# A nanobody at the strand and helix of a DUF6894 protein

A helical phenylalanine, flanked by two glutamates, marks this site on a DUF6894 domain-containing protein from Brevundimonas. Beside the helix runs a strand with an accessible backbone edge. The binder is a nanobody, and both chains are numbered sequentially, without an antibody scheme. All structures and binding outcomes here are computed, and none has been measured.

Target sequence: MATYDFIVSGVDPEMALQSVASSDADAWREAVLFLSEILRERPVREGGAFLLEIIVRNEGREVCRVCASSG

Starting nanobody: DVQLVESGGGLVQAGGSLRVSCAASGRTIIRLNMGWFRQAPGKEREFVAAIDDSDGNTYYADSVKGRFTISRDSAKNTVYLQMNSLKPEDTAVYYCAAWSFRPGFVPVTPEGIDYWGQGTQVTVSS

Predicted starting complex, target first:
Amino acid sequence: MATYDFIVSGVDPEMALQSVASSDADAWREAVLFLSEILRERPVREGGAFLLEIIVRNEGREVCRVCASSG
Amino acid sequence: DVQLVESGGGLVQAGGSLRVSCAASGRTIIRLNMGWFRQAPGKEREFVAAIDDSDGNTYYADSVKGRFTISRDSAKNTVYLQMNSLKPEDTAVYYCAAWSFRPGFVPVTPEGIDYWGQGTQVTVSS
């Protein structure tokens, strides 16, 4: 079990969260699920190009990046 | 509507201990997660500690790990922060924070927080 940092960009202001996961793969899986939740809640706008990214880190080591974009 | 009331702040000598508490009232929200932020003069509000209601996991800022312990009494809708080995650098207003965000995730920046308390002053003297 380790604590992972999740840095969310593409939202204003940018935000950071933490979650405990048992492995890098579990942390990656949680990031994918969280990204999908943000996308479901995001308002659709005219000209809706976007880039949303979650960077996953464990004690400074980048584990993965997950992103979604339109445009 | 949710109200958060902090208590237990005060003046303490370096190396000492202090316990602050936060009681949540208003609507009873079983899934309301709680934690603590603090703000020193001239600095931004920073994360201190949190407890996730869904799994009981605890989270701490690096600067307080090993010295602070967060705990919760669900029957009283109250969260506690036990602060040991206090340093002058811990001097700040301590804010109770609550959120109903995604279970298993704890916001460590203020933008993810839904409710704030009024704050309680903790002053650590040398």

That phenylalanine is target Phe34, and the glutamates are Glu30 and Glu37. In the binder's CDR3, Phe101 and Phe105 pack against Phe34 and the strand's Leu17, while Arg102 forms salt bridges to the glutamates. The backbones of binder Val106 and Val108 pair with target Gln18 and Ala16. From CDR2, Tyr59 and Asn57 reach target Val20.

Each step makes substitutions in the running best, initially this starting nanobody.

## Across the binding loops

Step 1 combines Y59K, F101L, V106N and P107A, and predicted binding falls sharply. No reliable bound arrangement emerges. Originally, binder Tyr59 covers target Thr3 and Gln18 through Val20, Phe101 rests on target Met15, Leu17 and Phe34, Val106 pairs with the strand, and Pro107 touches target Leu17. The replacements are smaller or more polar, which plausibly weakens packing, but none can be blamed individually.

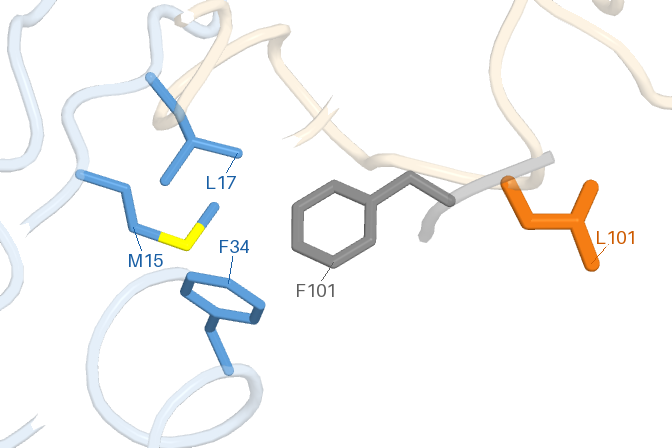
F101L, laid onto the earlier pose near target Met15, Leu17 and Phe34, with the old side chain gray, the new one orange and target residues blue. Here and below, any dashes link polar atoms that lie close in one sampled model; the text counts only contacts that most of the models share.

Step 2 introduces Y59I, R102G, V106I and G112V, and is computed to be far worse than the running best. Again the binder finds no dependable placement. Glycine cannot replace binder Arg102's salt bridges to target Glu30 and Glu37, and isoleucine lacks Tyr59's ring and hydroxyl. The other substitutions add bulk at the strand and near target Met15. Their separate effects are unresolved.

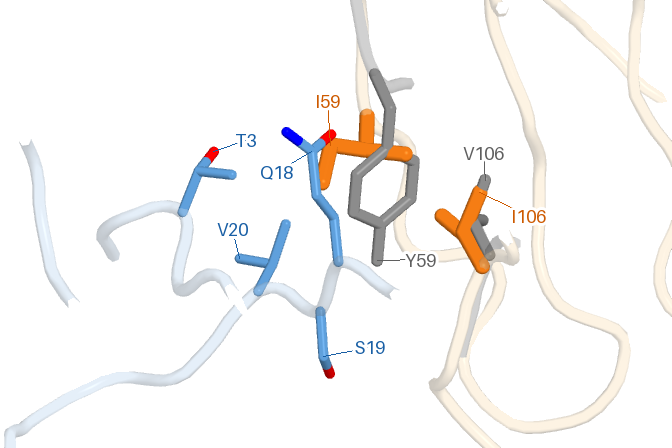
Y59I and V106I beside target Thr3, Gln18, Ser19 and Val20.

Step 3 makes T109L, a variant expected to bind about as well as the running best. Binder Thr109 packs on target Ala16 and hydrogen-bonds to its backbone. Leucine keeps only the packing, and binder Val108 loses touch with target Leu17. That hydrogen bond therefore seems dispensable, or offset by the larger nonpolar side chain. The starting design is retained.

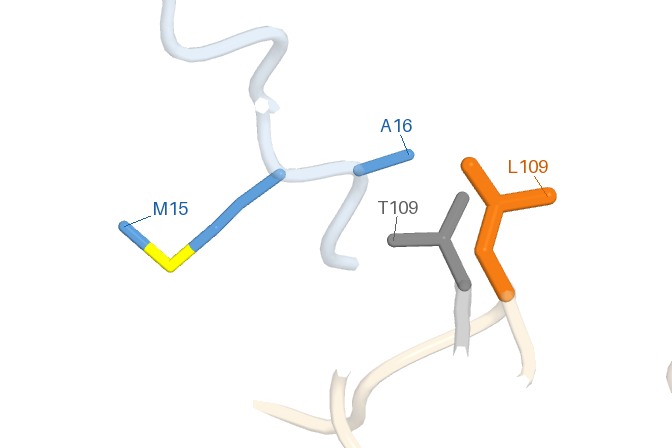
T109L beside target Met15 and Ala16.

## Along the target strand

In step 4, making Y59R lowers predicted binding. Binder Tyr59 lies across target Thr3, Gln18, Ser19 and Val20, and hydrogen-bonds to the Val20 backbone. With arginine, the complex cannot be modelled with confidence. Arginine can donate hydrogen bonds, but its flexible, charged chain is probably a poor replacement for a broad, rigid ring.

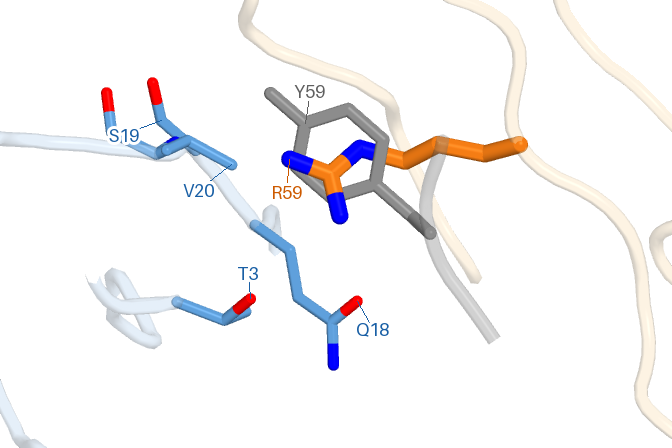
Y59R beside target Thr3, Gln18, Ser19 and Val20.

Step 5, Y59L, also comes out worse than the running best in the prediction. Its placement is likewise uncertain. Leucine is hydrophobic, but has neither tyrosine's reach nor a hydroxyl to offer the backbone of target Val20. Nonpolar character alone appears insufficient here.

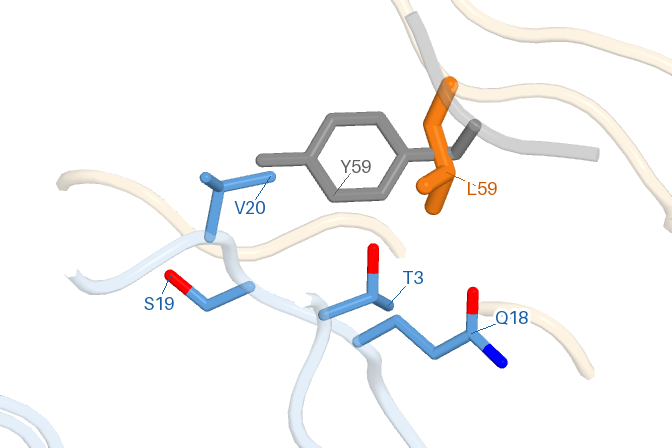
Y59L beside target Thr3, Gln18, Ser19 and Val20.

Step 6 gives the V108Q variant, which is expected to bind much less tightly. Binder Val108 pairs its backbone with target Ala16 and packs on Ala16, Leu17 and Gln18, whereas the variant has no settled binding geometry. Glutamine has the same backbone groups, so the likely problem is shape. Short, beta-branched residues favor the extended conformation that strand pairing needs.

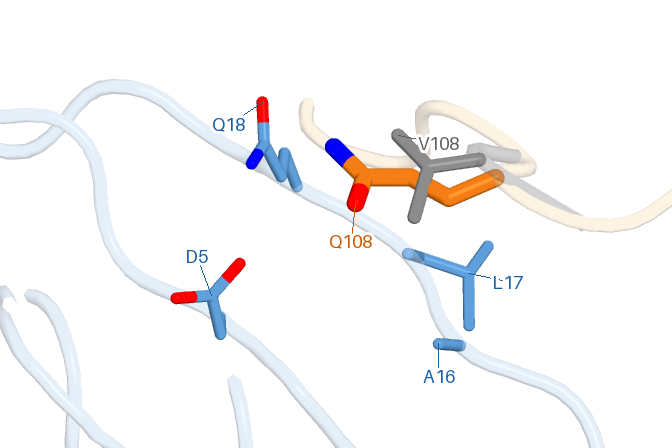
V108Q, laid onto the earlier pose near target Asp5, Ala16, Leu17 and Gln18.

## The flanks of CDR3 and the target loop

In step 7, making E111G raises predicted binding. Binder Glu111 packs on target Pro13, while glycine only grazes Pro13, Glu14 and Met15. Binder Asn57 also slips away from target Val20, so added contacts do not explain the gain. Glycine may relieve crowding, free the backbone or remove repulsion from target Glu14. E111G enters the running best.

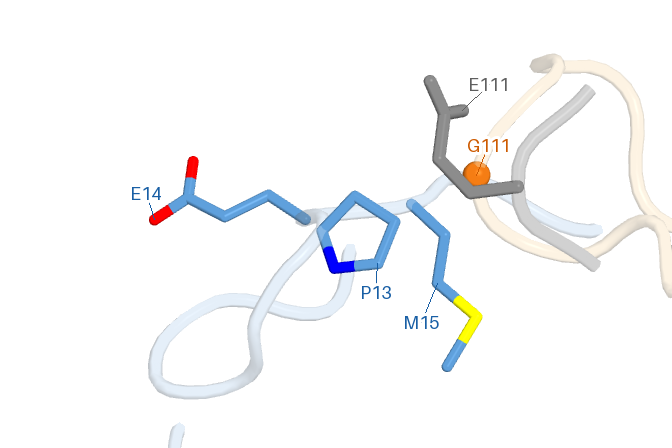
E111G beside target Pro13, Glu14 and Met15.

Step 8, W99E, is computed to be worse than the running best. Neither residue at binder position 99 makes a consistent target contact. Elsewhere, binder Phe101 loses its packing on target Leu17 and Phe34, and Arg102 loses its salt bridge to target Glu30, although Val106 gains packing on target Gln18. The effect seems indirect, perhaps through the shape of CDR3 in this design.

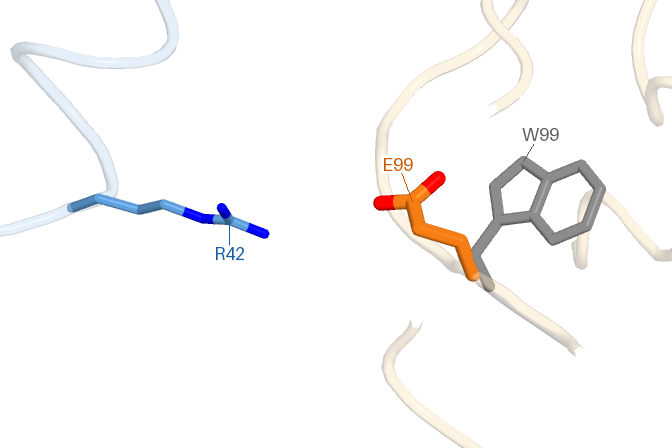
W99E with target Arg42.

Step 9 combines M34T, P107L, V108T and G112L, and the variant is expected to bind more tightly. Binder Leu112 packs on target Pro13 and Met15, where glycine only brushed Met15. Leu107 preserves proline's contact with target Leu17. Thr108 keeps valine's branched shape and backbone pairing and adds a hydrogen bond to the target Ala16 backbone, though it now packs only on Gln18. Binder position 34 has no lasting target contact before or after.

Binder Asn57, Phe101 and Val106 also pick up packing on target Val20, Met15 and Gln18, respectively. The credit cannot be divided among the substitutions, and all four are carried forward.

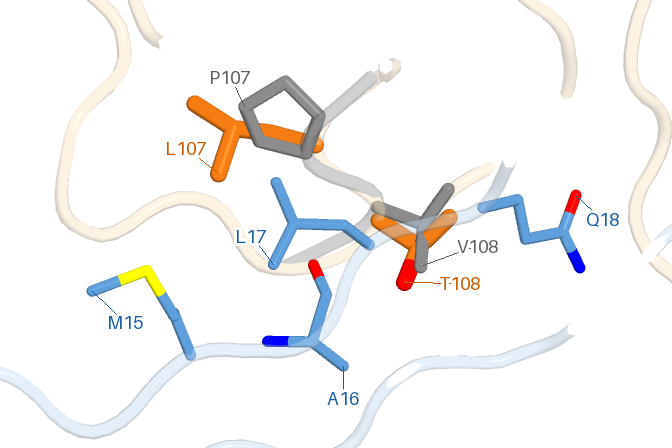
V108T and P107L beside target Met15, Ala16, Leu17 and Gln18.

In step 10, making G111R sends predicted binding steeply down. Binder Gly111 sits lightly against target Pro13, and arginine leaves no trustworthy model of the complex. Since glycine outperforms both glutamate and arginine, limited room or a need for backbone flexibility is a better explanation than charge alone.

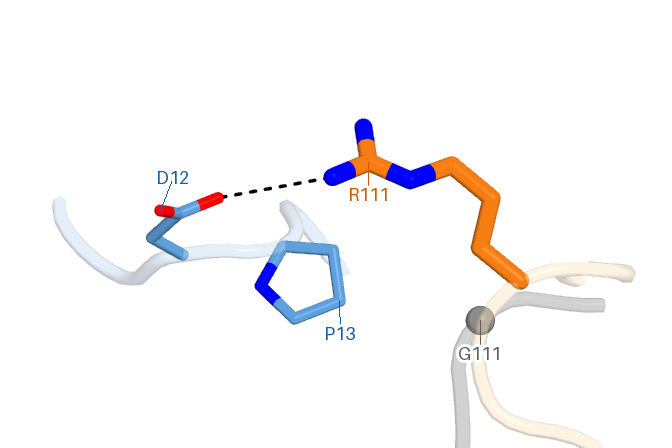
G111R beside target Asp12 and Pro13.

Step 11 brings together I30S, D52N, T109S and L112N, with a computed result far below the running best. Binder positions 30 and 52 make no persistent target contact in either form. Ser109 keeps the hydrogen bond to target Ala16 and adds backbone pairing, but loses packing on Met15. Asn112 retains target Met15 but loses Pro13, and binder Asn57 leaves target Val20. Reduced nonpolar coverage may contribute, although no single cause is isolated.

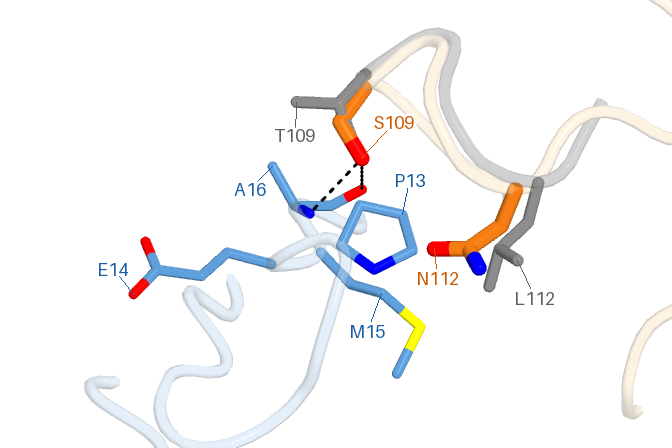
T109S and L112N beside target Pro13, Glu14, Met15 and Ala16.

## Around the strand and helix

Step 12 gives the Y59T variant, which is predicted to bind far more weakly. No convincing bound structure results. Threonine has a hydroxyl, but is probably too short to reach the backbone of target Val20 while covering Thr3, Gln18 and Ser19. Together with arginine and leucine, it suggests that this position needs tyrosine's combination of ring and polar tip.

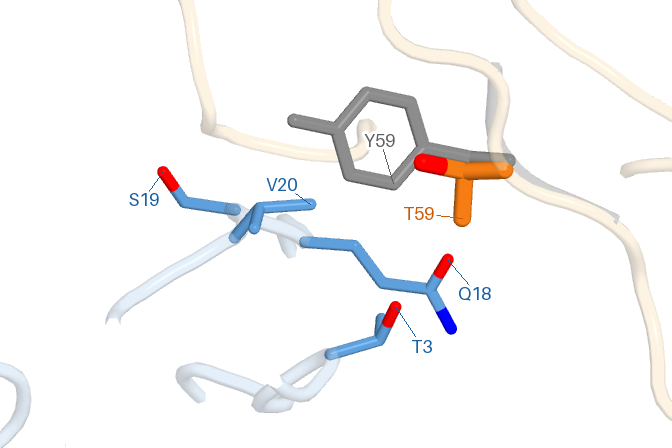
Y59T, laid onto the earlier pose near target Thr3, Gln18, Ser19 and Val20.

In step 13, making F105Y leaves predicted binding about level. Both rings pack on target Phe6, Leu17 and Ser19. Tyrosine exchanges packing on target Glu30 for a hydrogen bond to it, and binder Arg102 gains contact with target Leu17. The new bond may only repay the cost of taking the polar groups out of water. Phe105 stays.

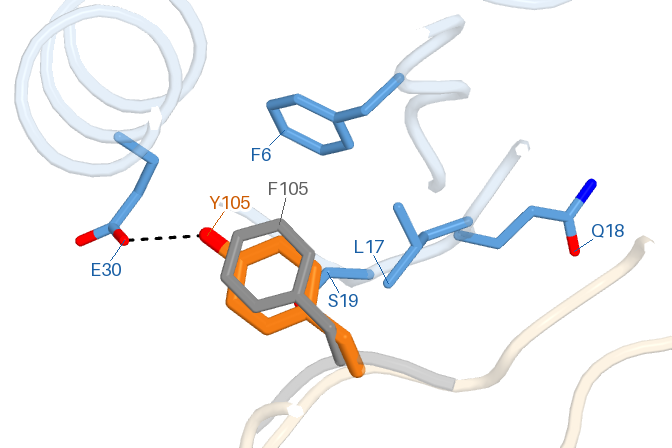
F105Y among target Phe6, Leu17, Gln18, Ser19 and Glu30.

Step 14 returns to W99E, which is now computed to be far better than the running best. Binder position 99 still has no regular target contact, and no contacts change elsewhere, so they leave the gain unexplained. The only sequence difference from step 8 is the group of substitutions from step 9, which may alter how CDR3 accommodates glutamate. W99E is carried forward.

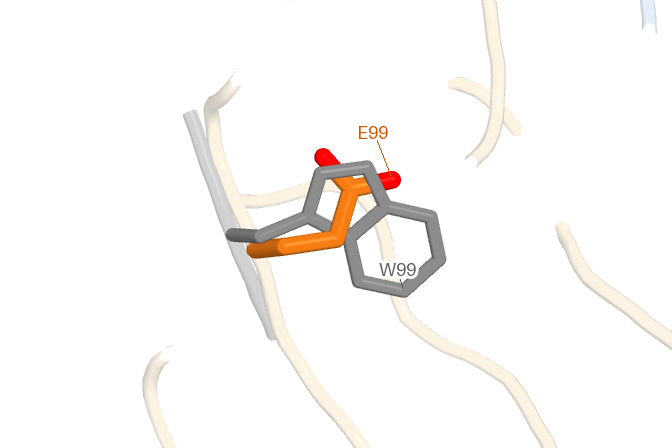
W99E, with no target residue close enough to be drawn.

Step 15 makes T109S alone, and the variant is expected to bind as well as the running best. Like threonine, serine packs on target Met15 and Ala16 and hydrogen-bonds to the Ala16 backbone. It adds backbone pairing with Ala16, while binder Thr108 gains a hydrogen bond to the target Leu17 backbone. These extra bonds bring no clear benefit, so Thr109 stays. Serine is also unlikely to explain step 11 by itself.

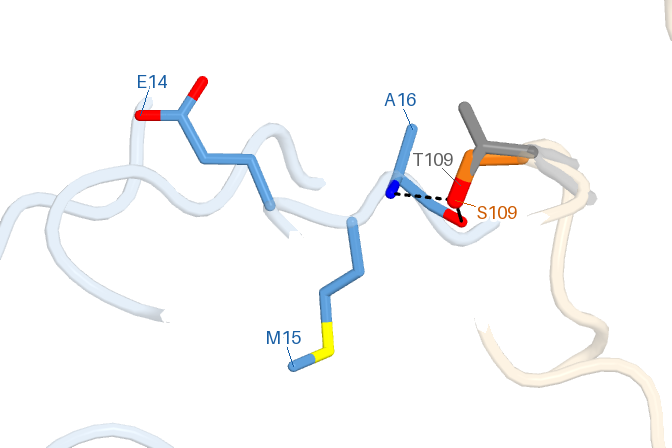
T109S beside target Glu14, Met15 and Ala16.

In step 16, making V106W causes a large drop in predicted binding. Binder Val106 pairs its backbone with target Gln18 and packs against that residue. With tryptophan, the binder's position becomes uncertain. The bulky indole plausibly crowds the interface or disturbs the strand pairing, and valine is retained.

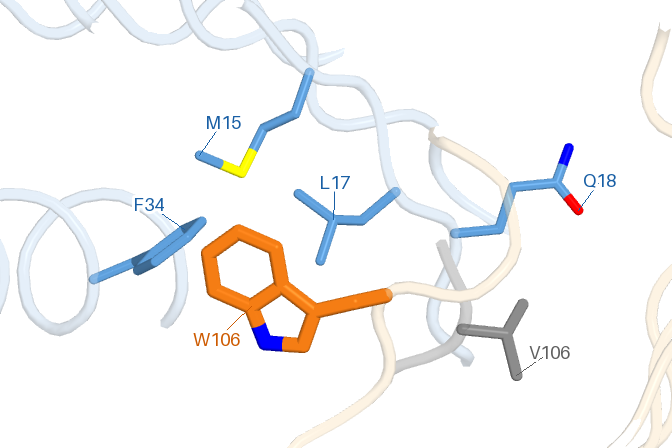
V106W, laid onto the earlier pose near target Met15, Leu17, Gln18 and Phe34.

## The interface as a whole

The best design overall comes from step 14 and carries M34T, W99E, P107L, V108T, E111G and G112L. It has a confidently modelled interface and is predicted to bind far better than the start.

Final nanobody: DVQLVESGGGLVQAGGSLRVSCAASGRTIIRLNTGWFRQAPGKEREFVAAIDDSDGNTYYADSVKGRFTISRDSAKNTVYLQMNSLKPEDTAVYYCAAESFRPGFVLTTPGLIDYWGQGTQVTVSS

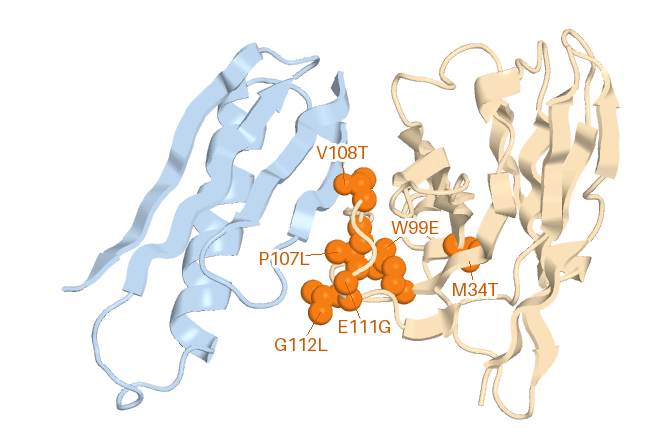
The final complex, with the target pale blue, the binder pale orange and side chains that differ from the start as orange spheres.

The predictions favor a CDR3 that pairs with the target strand at Ala16 and Gln18, using compact, branched residues: valine at binder position 106 and valine or threonine at 108. They also favor Tyr59, whose ring and hydroxyl suit the patch around target Val20. Between strand and helix, the best design keeps Phe101 on target Met15, Leu17 and Phe34, and Arg102 paired with target Glu37, though neither is varied alone. Binder position 105 accepts phenylalanine or tyrosine, and 109 accepts threonine, serine or leucine.

Near target Pro13, the predictions favor glycine at binder position 111. Leucines at 107 and 112 cover nonpolar target surface, but are supported only as part of a group, and Glu99 is favored only with that group present. The changes to avoid are replacing Tyr59 with a nonaromatic residue, or placing tryptophan at 106, glutamine at 108 or a long charged side chain at 111.